# A nanobody against an AlpA family phage regulatory protein

Our target is an AlpA family phage regulatory protein from Pseudomonadales: MNSDQEIIRLSELPRLFSVSKSSIYVWIKQGLLPRPFRLGIGCSAMLRSEVHDILCFYASCPTLEEKRAFIANLPSQQAQRR

Our starting nanobody, numbered sequentially rather than by an antibody scheme: EVQLVESGGGLVQPGGSLRLSCAASGYTFSSAAHGWYRQAPGKGREFVAAIFRTGNIFYADSVKGRFTISRDNSKNTVYLQMNSLRAEDTAVYYCAAHILSGGVSVYWGQGTQVTVSS

The predicted pose of the binder on its target:
Amino acid sequence: MNSDQEIIRLSELPRLFSVSKSSIYVWIKQGLLPRPFRLGIGCSAMLRSEVHDILCFYASCPTLEEKRAFIANLPSQQAQRR
Amino acid sequence: EVQLVESGGGLVQPGGSLRLSCAASGYTFSSAAHGWYRQAPGKGREFVAAIFRTGNIFYADSVKGRFTISRDNSKNTVYLQMNSLRAEDTAVYYCAAHILSGGVSVYWGQGTQVTVSS
């Protein structure tokens, strides 16, 4: 168990969300998942805490508008605006 | 057994305030996310506010600046402070718990009626 890891690699997202890899990239482009940050060459990730919050929020079946607003207000997305 | 019990609803005049409480039991409170939702007659359930395990908070635009969600982990209780109430806030308010255990399970309380009327 990697419960101590603070990041989730993009390659893990299809399993966590039960969708295809291509769906993950489409969702990022559409603002339904946060834009990943780079840690190095070939290493793009999201914050573990944010992925868990997204899974929790999406389980209540929010509208697409609610999903996009939630993603835009995540701390990681506010910092990336700079 | 997961139980959520809302309280604090009632009749209030426009501009007034109410504080809703949600007493939780049957799970590890501090490891869950919690939210408030509302449903007006003849309408679908609408998201109001959420507080996540990490302490992150998210509000619907319609309530931002007027409502405050909070929690007390020592009392296993989630609160919604509702200020500057308007007629359109009239609804049954539901507490929800989002419990991550292999997947995400959502549990709902019975609801408490909030009526804003002059």

Every structure and binding effect here is computed, and none has been measured.

## CDR2 and CDR3 along the target's helices

We begin with F52Y, F58M and L100M, which together are predicted to make the nanobody bind far worse. In the starting design, its Phe52 and Phe58 share the target's Phe57 and Phe70, while its Leu100 rests on the target's His52. The variant has no reliable pose. Disturbing that aromatic cluster is a plausible cause, but we cannot separate the three substitutions.

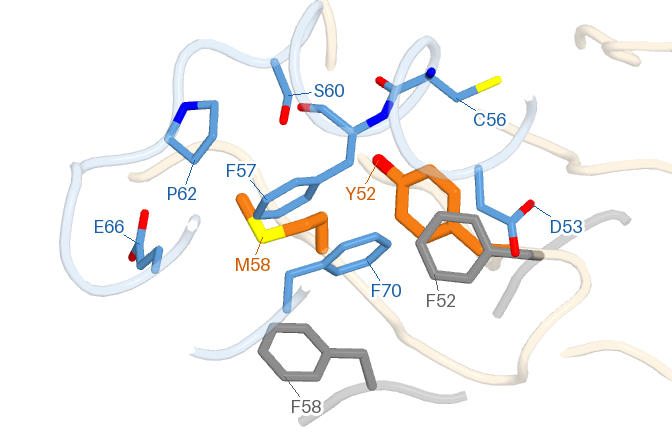
F52Y and F58M near the target's Asp53, Phe57 and Phe70, with old side chains in gray, new ones in orange and target residues in blue. Each close-up shows one of several predicted models, with close polar atoms joined by dashes; a bond that most other predictions lack is treated as absent in the text.

After H98R, V104I and V106I, the modelled grip is looser than that of the running best, still our starting design. In CDR3, His98 hydrogen bonds to the backbone of the target's Cys56. Arg98 loses that bond and makes a backbone hydrogen bond with the target's His52. Both isoleucines lose the valines' contact with the target's Ala59. The whole pose shifts: CDR2 gains contacts, but framework Tyr37 and Phe47 let go of the target's Ser60 and Phe57.

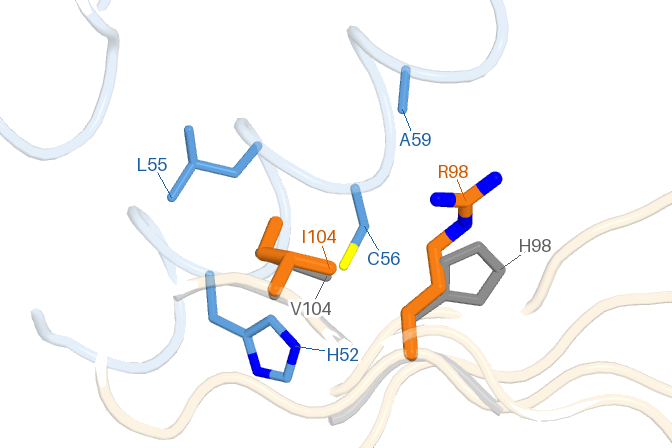
V104I and H98R by the target's His52, Leu55, Cys56 and Ala59, with the old binder laid onto the new pose.

Next, F58G with V104I seems, by computation, to hurt binding. Glycine removes a ring that touches the target's Phe57, Ala69, Phe70 and Asn73, and isoleucine enlarges a side chain lying against its Leu55, Cys56 and Ala59. I suspect the missing ring, though the pose is too uncertain to tell.

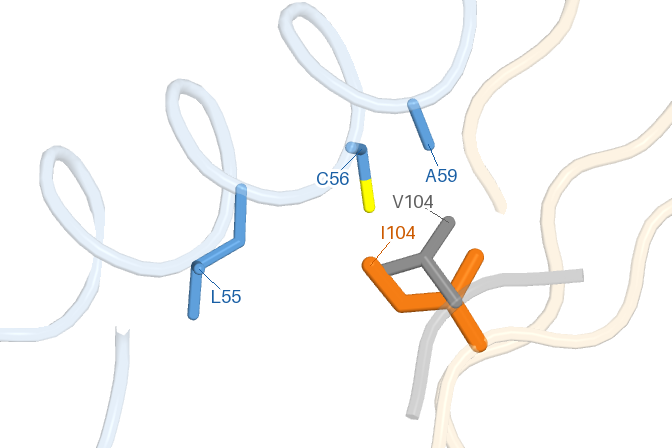
V104I beside the target's Leu55, Cys56 and Ala59.

Combining A33G with H98R makes predicted binding far worse. Both Ala33, in CDR1, and His98 normally press against the target's Cys56. One substitution takes away a methyl group and the other brings in a long, charged chain, so the fit around the cysteine may suffer. No dependable pose emerges.

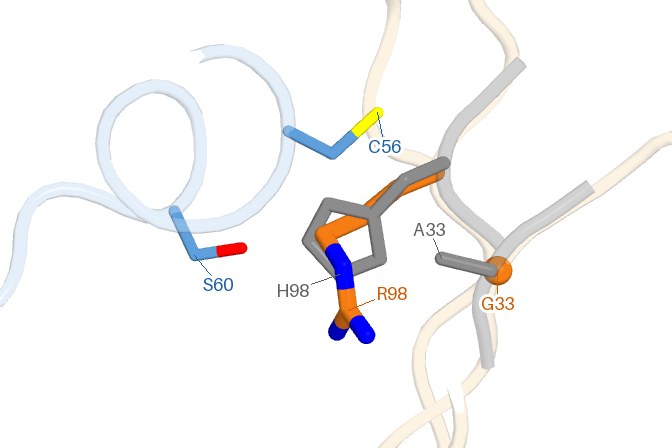
H98R and A33G near the target's Cys56 and Ser60.

With V104Y and V106L, we expect a much looser hold than the running best has. Both valines sit against the target's Ala59. The larger replacements may keep CDR3 from lying close to that helix, but the model cannot place this variant with any certainty.

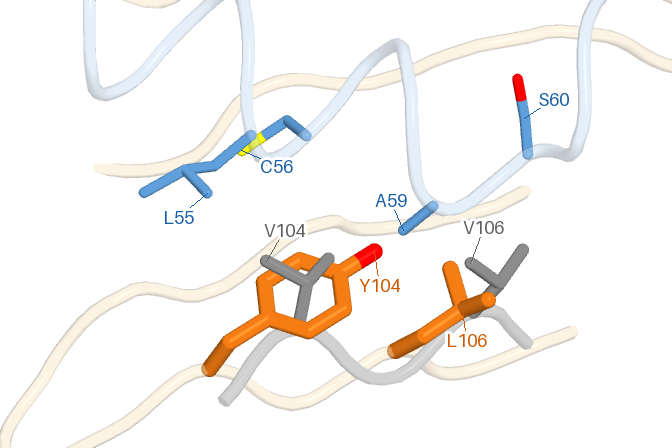
V104Y and V106L by the target's Leu55, Cys56, Ala59 and Ser60.

Now N56R and L100R, a pair that appears to help binding in the prediction. The binder's Asn56, in CDR2, only grazes the target's Asp53 and Pro75. Arginine has the reach and the positive charge to form a salt bridge with that aspartate, and it also lies against the target's Phe70. Arg100 keeps the leucine's contact with the target's His52 and adds a hydrogen bond to it.

The framework joins in too, with Phe47 reaching the target's Glu66 and Trp108 its Ser60. Either arginine could be responsible, and we carry both forward in the new running best.

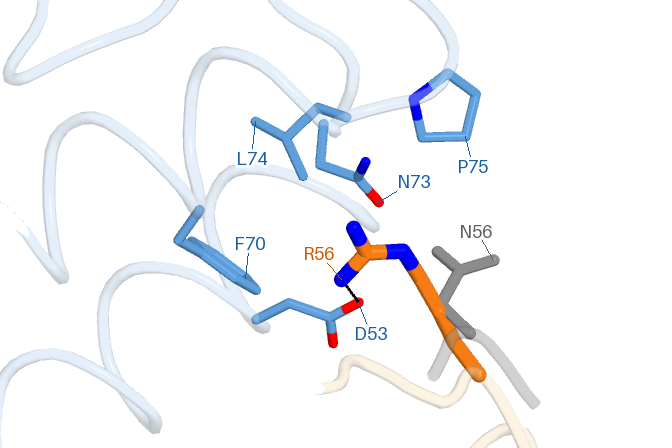
N56R among the target's Asp53, Phe70, Asn73, Leu74 and Pro75.

## The aromatic patch and its surroundings

R56N together with H98R makes the nanobody bind far worse, by prediction. We give up the salt bridge to the target's Asp53 and replace the histidine that bonds to its Cys56 backbone. No trustworthy pose remains. The starting design has a pose with Asn56, so Arg98 probably contributes to the trouble.

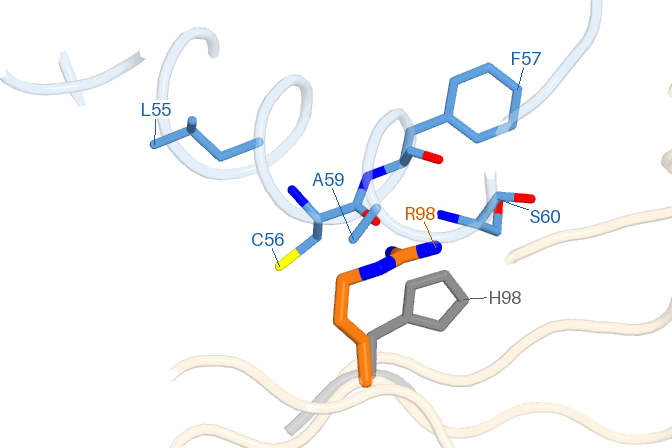
H98R by the target's Leu55, Cys56, Ala59 and Ser60, with the variant laid onto the earlier pose.

After F58I alone, the computed hold is far weaker than that of the running best. Here we can assign the effect to one position. The binder's Phe58 covers the target's Ala69, Phe70 and Asn73, whereas the isoleucine variant has no convincing pose. Isoleucine is hydrophobic too, so I infer that the broad, flat shape of the ring matters.

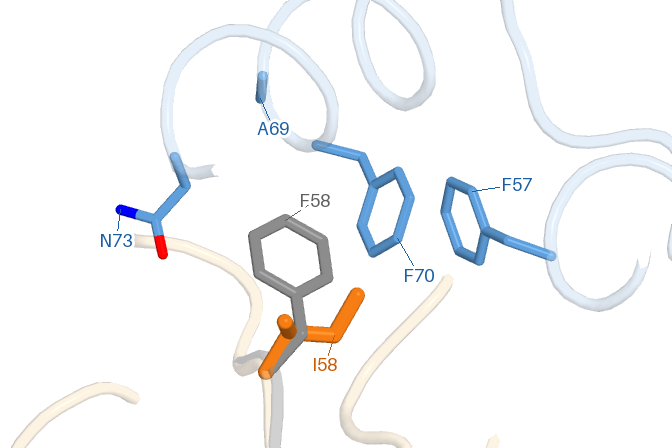
F58I near the target's Phe57, Ala69, Phe70 and Asn73, with the variant laid onto the earlier pose.

R56N with F58V seems to hurt modelled binding badly. Both original side chains touch the target's Phe70, and the arginine also pairs with its Asp53. Two shorter residues would likely leave this patch uncovered, although the uncertain pose keeps us from checking.

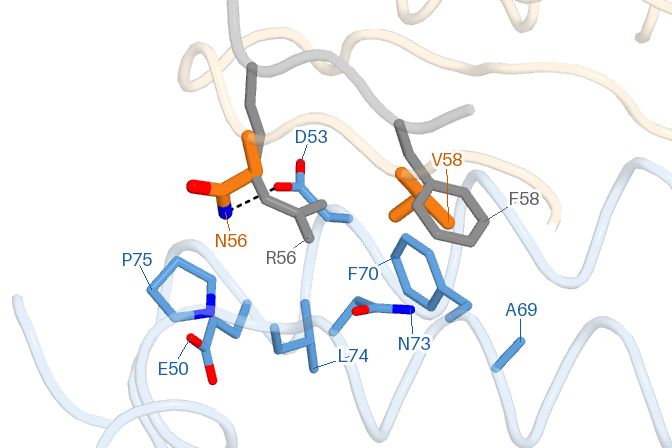
R56N and F58V near the target's Asp53, Ala69, Phe70 and Asn73.

Taken together, F52Y, F58W and H98R make predicted binding far worse. Both CDR2 rings stay aromatic, but each gains bulk and a polar group next to the target's Phe70. Again we have no reliable pose. Aromatic character may not be enough, though Arg98 clouds that reading.

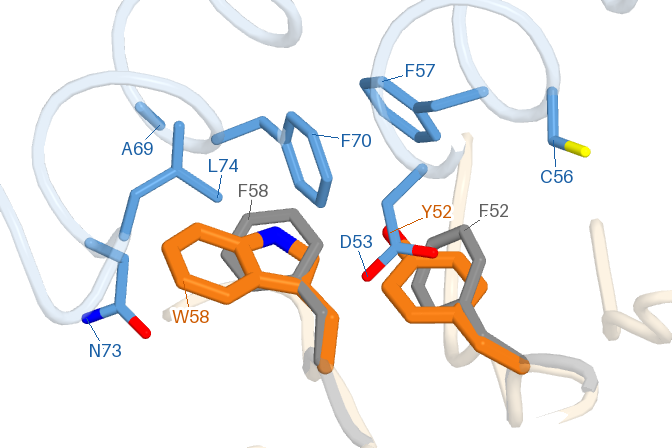
F52Y and F58W by the target's Asp53, Phe57, Phe70 and Asn73, with the variant laid onto the earlier pose.

After F52I and H98Q, the binder is expected to hold on much more loosely than the running best. Its Phe52 spans the target's Asp53, Cys56, Phe57 and Phe70, a surface that isoleucine would struggle to cover. Glutamine, meanwhile, replaces the histidine at the target's Cys56. With the pose unresolved, we cannot apportion the loss.

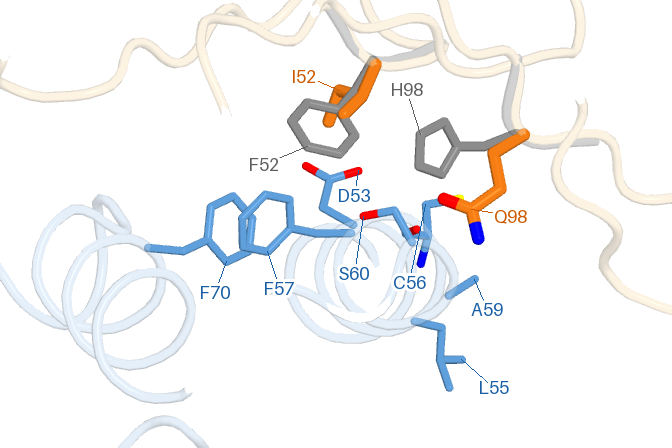
F52I and H98Q near the target's Asp53, Cys56, Phe57 and Phe70, with the variant laid onto the earlier pose.

F52E, R53N and R56Y, all in CDR2, appear to hurt binding severely in the computation. The binder's Arg53 only brushes the target's His52, but consider the charges. We remove the arginine that pairs with the target's Asp53 and put a glutamate where a ring lay against that same aspartate. Repulsion and lost packing are both plausible, and no firm pose is found.

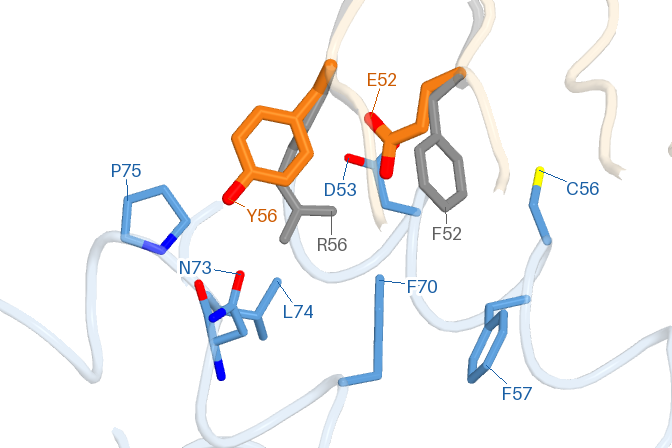
F52E and R56Y by the target's Asp53, Phe57, Phe70 and Pro75, with the variant laid onto the earlier pose.

F52N with F58H also makes for far worse predicted binding, without a dependable pose. Both replacements are smaller and more polar than phenylalanine. They would probably be poor partners for the target's Phe57 and Phe70, which have no side-chain groups for ordinary hydrogen bonding.

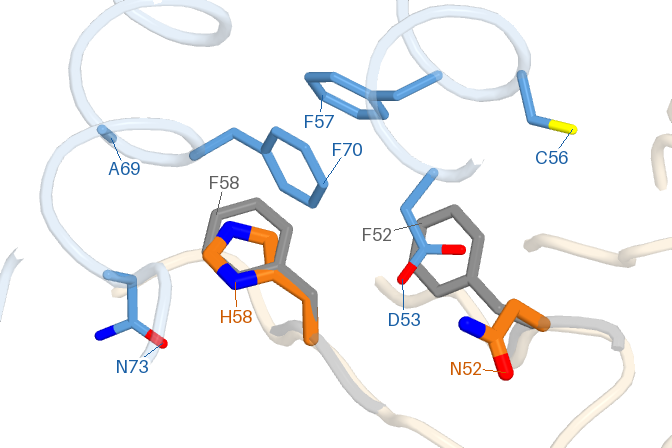
F52N and F58H near the target's Phe57, Ala69, Phe70 and Asn73, with the variant laid onto the earlier pose.

With F52I and R100K, the modelled grip is far looser than that of the running best. Lysine keeps the charge of Arg100 but may not reproduce its hydrogen bond to the target's His52, and the pose is too doubtful to say. Notice that both variants carrying F52I fare badly, which points toward the lost ring.

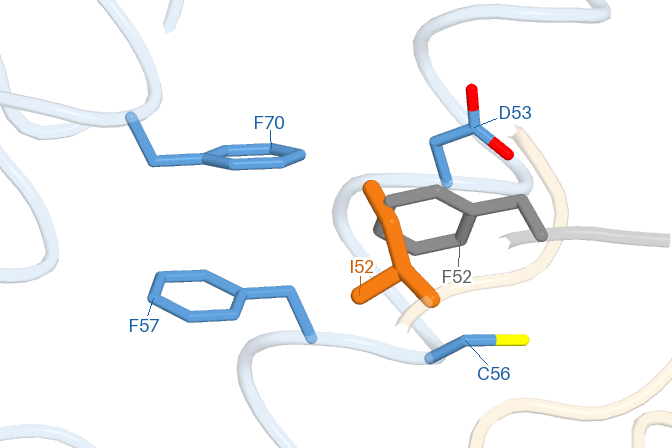
F52I beside the target's Asp53, Cys56, Phe57 and Phe70.

F52Y on its own seems to hurt predicted binding greatly. We add just one hydroxyl to the ring that sits among the target's Asp53, Cys56, Phe57 and Phe70, and the model can no longer place the binder with confidence. My reading is that this site is snug, with no room or partner for the hydroxyl. This substitution might also be enough to explain the two earlier variants that contain it.

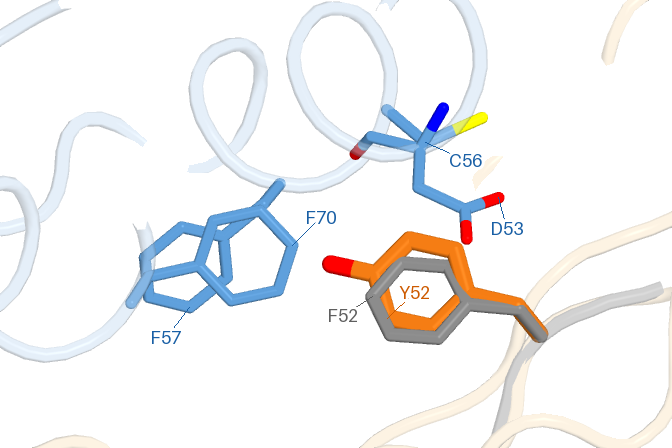
F52Y among the target's Asp53, Cys56, Phe57 and Phe70, with the variant laid onto the earlier pose.

## CDR3 and the surface around the target's Leu55

H98Q, R100M and V104L together make the nanobody bind better, according to the prediction. Gln98 stays against the target's Cys56 but drops the histidine's hydrogen bond. Met100 likewise gives up the bond to the target's His52, while still touching it and reaching on to Leu55. Leu104 adds that same leucine to the valine's contacts with the target's Cys56 and Ala59. Over in CDR2, the binder's Arg53 now packs against the target's His52 and hydrogen bonds to it.

Better hydrophobic cover of the target's Leu55 may outweigh the lost bonds, although no single substitution can take the credit. Gln98 and Met100 each appeared in an earlier losing variant, so those losses may owe more to the accompanying changes in CDR2. All three substitutions enter the running best.

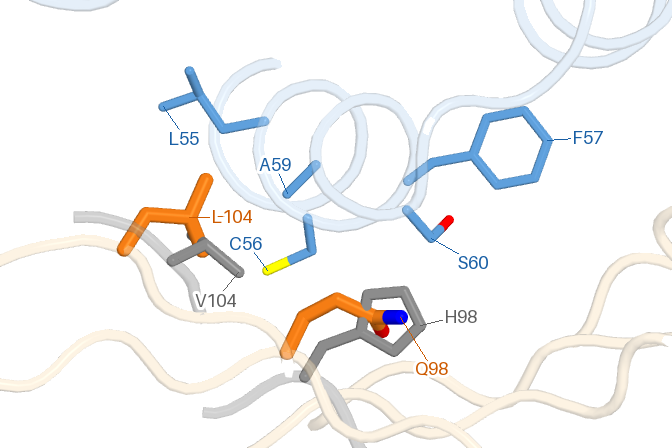
V104L and H98Q by the target's Leu55, Cys56, Ala59 and Ser60.

After I99T, the computed hold is tighter than that of the running best. Neither isoleucine nor threonine at this CDR3 position touches the target consistently. Next door, Met100 gains a contact with the target's Cys56, while the binder's Arg53 loses its hydrogen bond to the target's His52. The loop may settle differently, but the contacts do not really explain the gain. We keep Thr99.

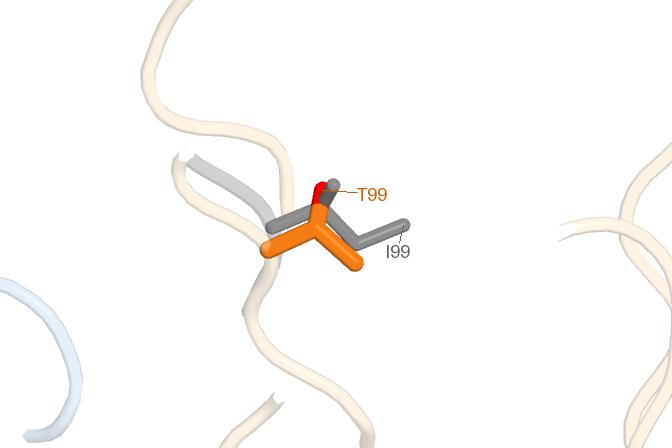
I99T, with no target residue close enough to be drawn.

L104Y seems, in the model, to hurt binding a great deal. Tyrosine still touches the target's Leu55 and Cys56 but loses the leucine's contact with Ala59, and the binder's Arg53 comes away from the target's His52. Both variants with Tyr104 do far worse, which suggests that this surface suits an aliphatic side chain better than a large, rigid ring. We stay with Leu104.

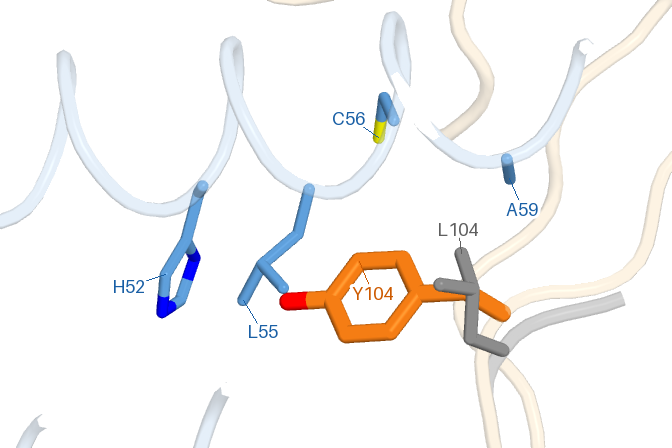
L104Y near the target's His52, Leu55, Cys56 and Ala59.

## The whole interface

The best design overall carries N56R, H98Q, I99T, L100M and V104L. It has a confidently modelled interface and is predicted to bind far better than the starting nanobody.

Here is its sequence: EVQLVESGGGLVQPGGSLRLSCAASGYTFSSAAHGWYRQAPGKGREFVAAIFRTGRIFYADSVKGRFTISRDNSKNTVYLQMNSLRAEDTAVYYCAAQTMSGGLSVYWGQGTQVTVSS

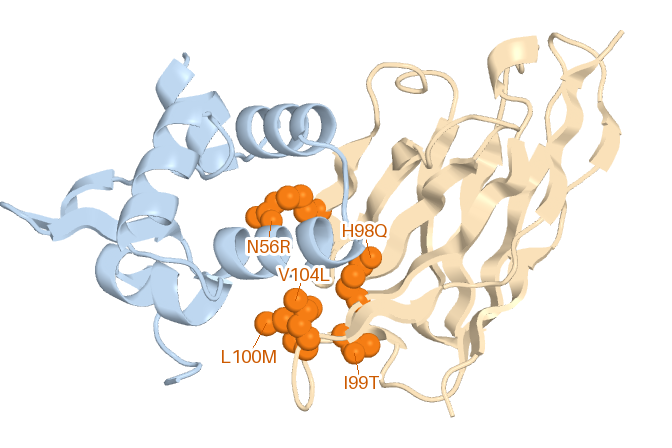
The final complex, with the target in pale blue, the binder in pale orange and the side chains that differ from the start as orange spheres.

So what does this target want? The predictions favor phenylalanine at binder positions 52 and 58, against the target's Phe57 and Phe70. Every variant that replaces either ring does worse, and F52Y and F58I each do so alone. Beside the rings, the predictions favor a long, positive side chain, Arg56, to pair with the target's Asp53, though its effect is never isolated.

In CDR3, they favor flexible hydrophobic side chains, Met100 and Leu104, over the target's Leu55 and Cys56, along with neutral Gln98 and, for less clear reasons, Thr99. The binder's small Ala33 and Val106 stay against the target's Cys56 and Ala59, respectively, while framework Tyr37, Arg45, Phe47 and Trp108 hold the region of its Phe57, Ser60 and Glu66.

The predictions argue against tyrosine at binder position 104 and against arginine at 98, although the latter always comes with other substitutions. Above all, they argue against making either CDR2 phenylalanine smaller, larger or more polar.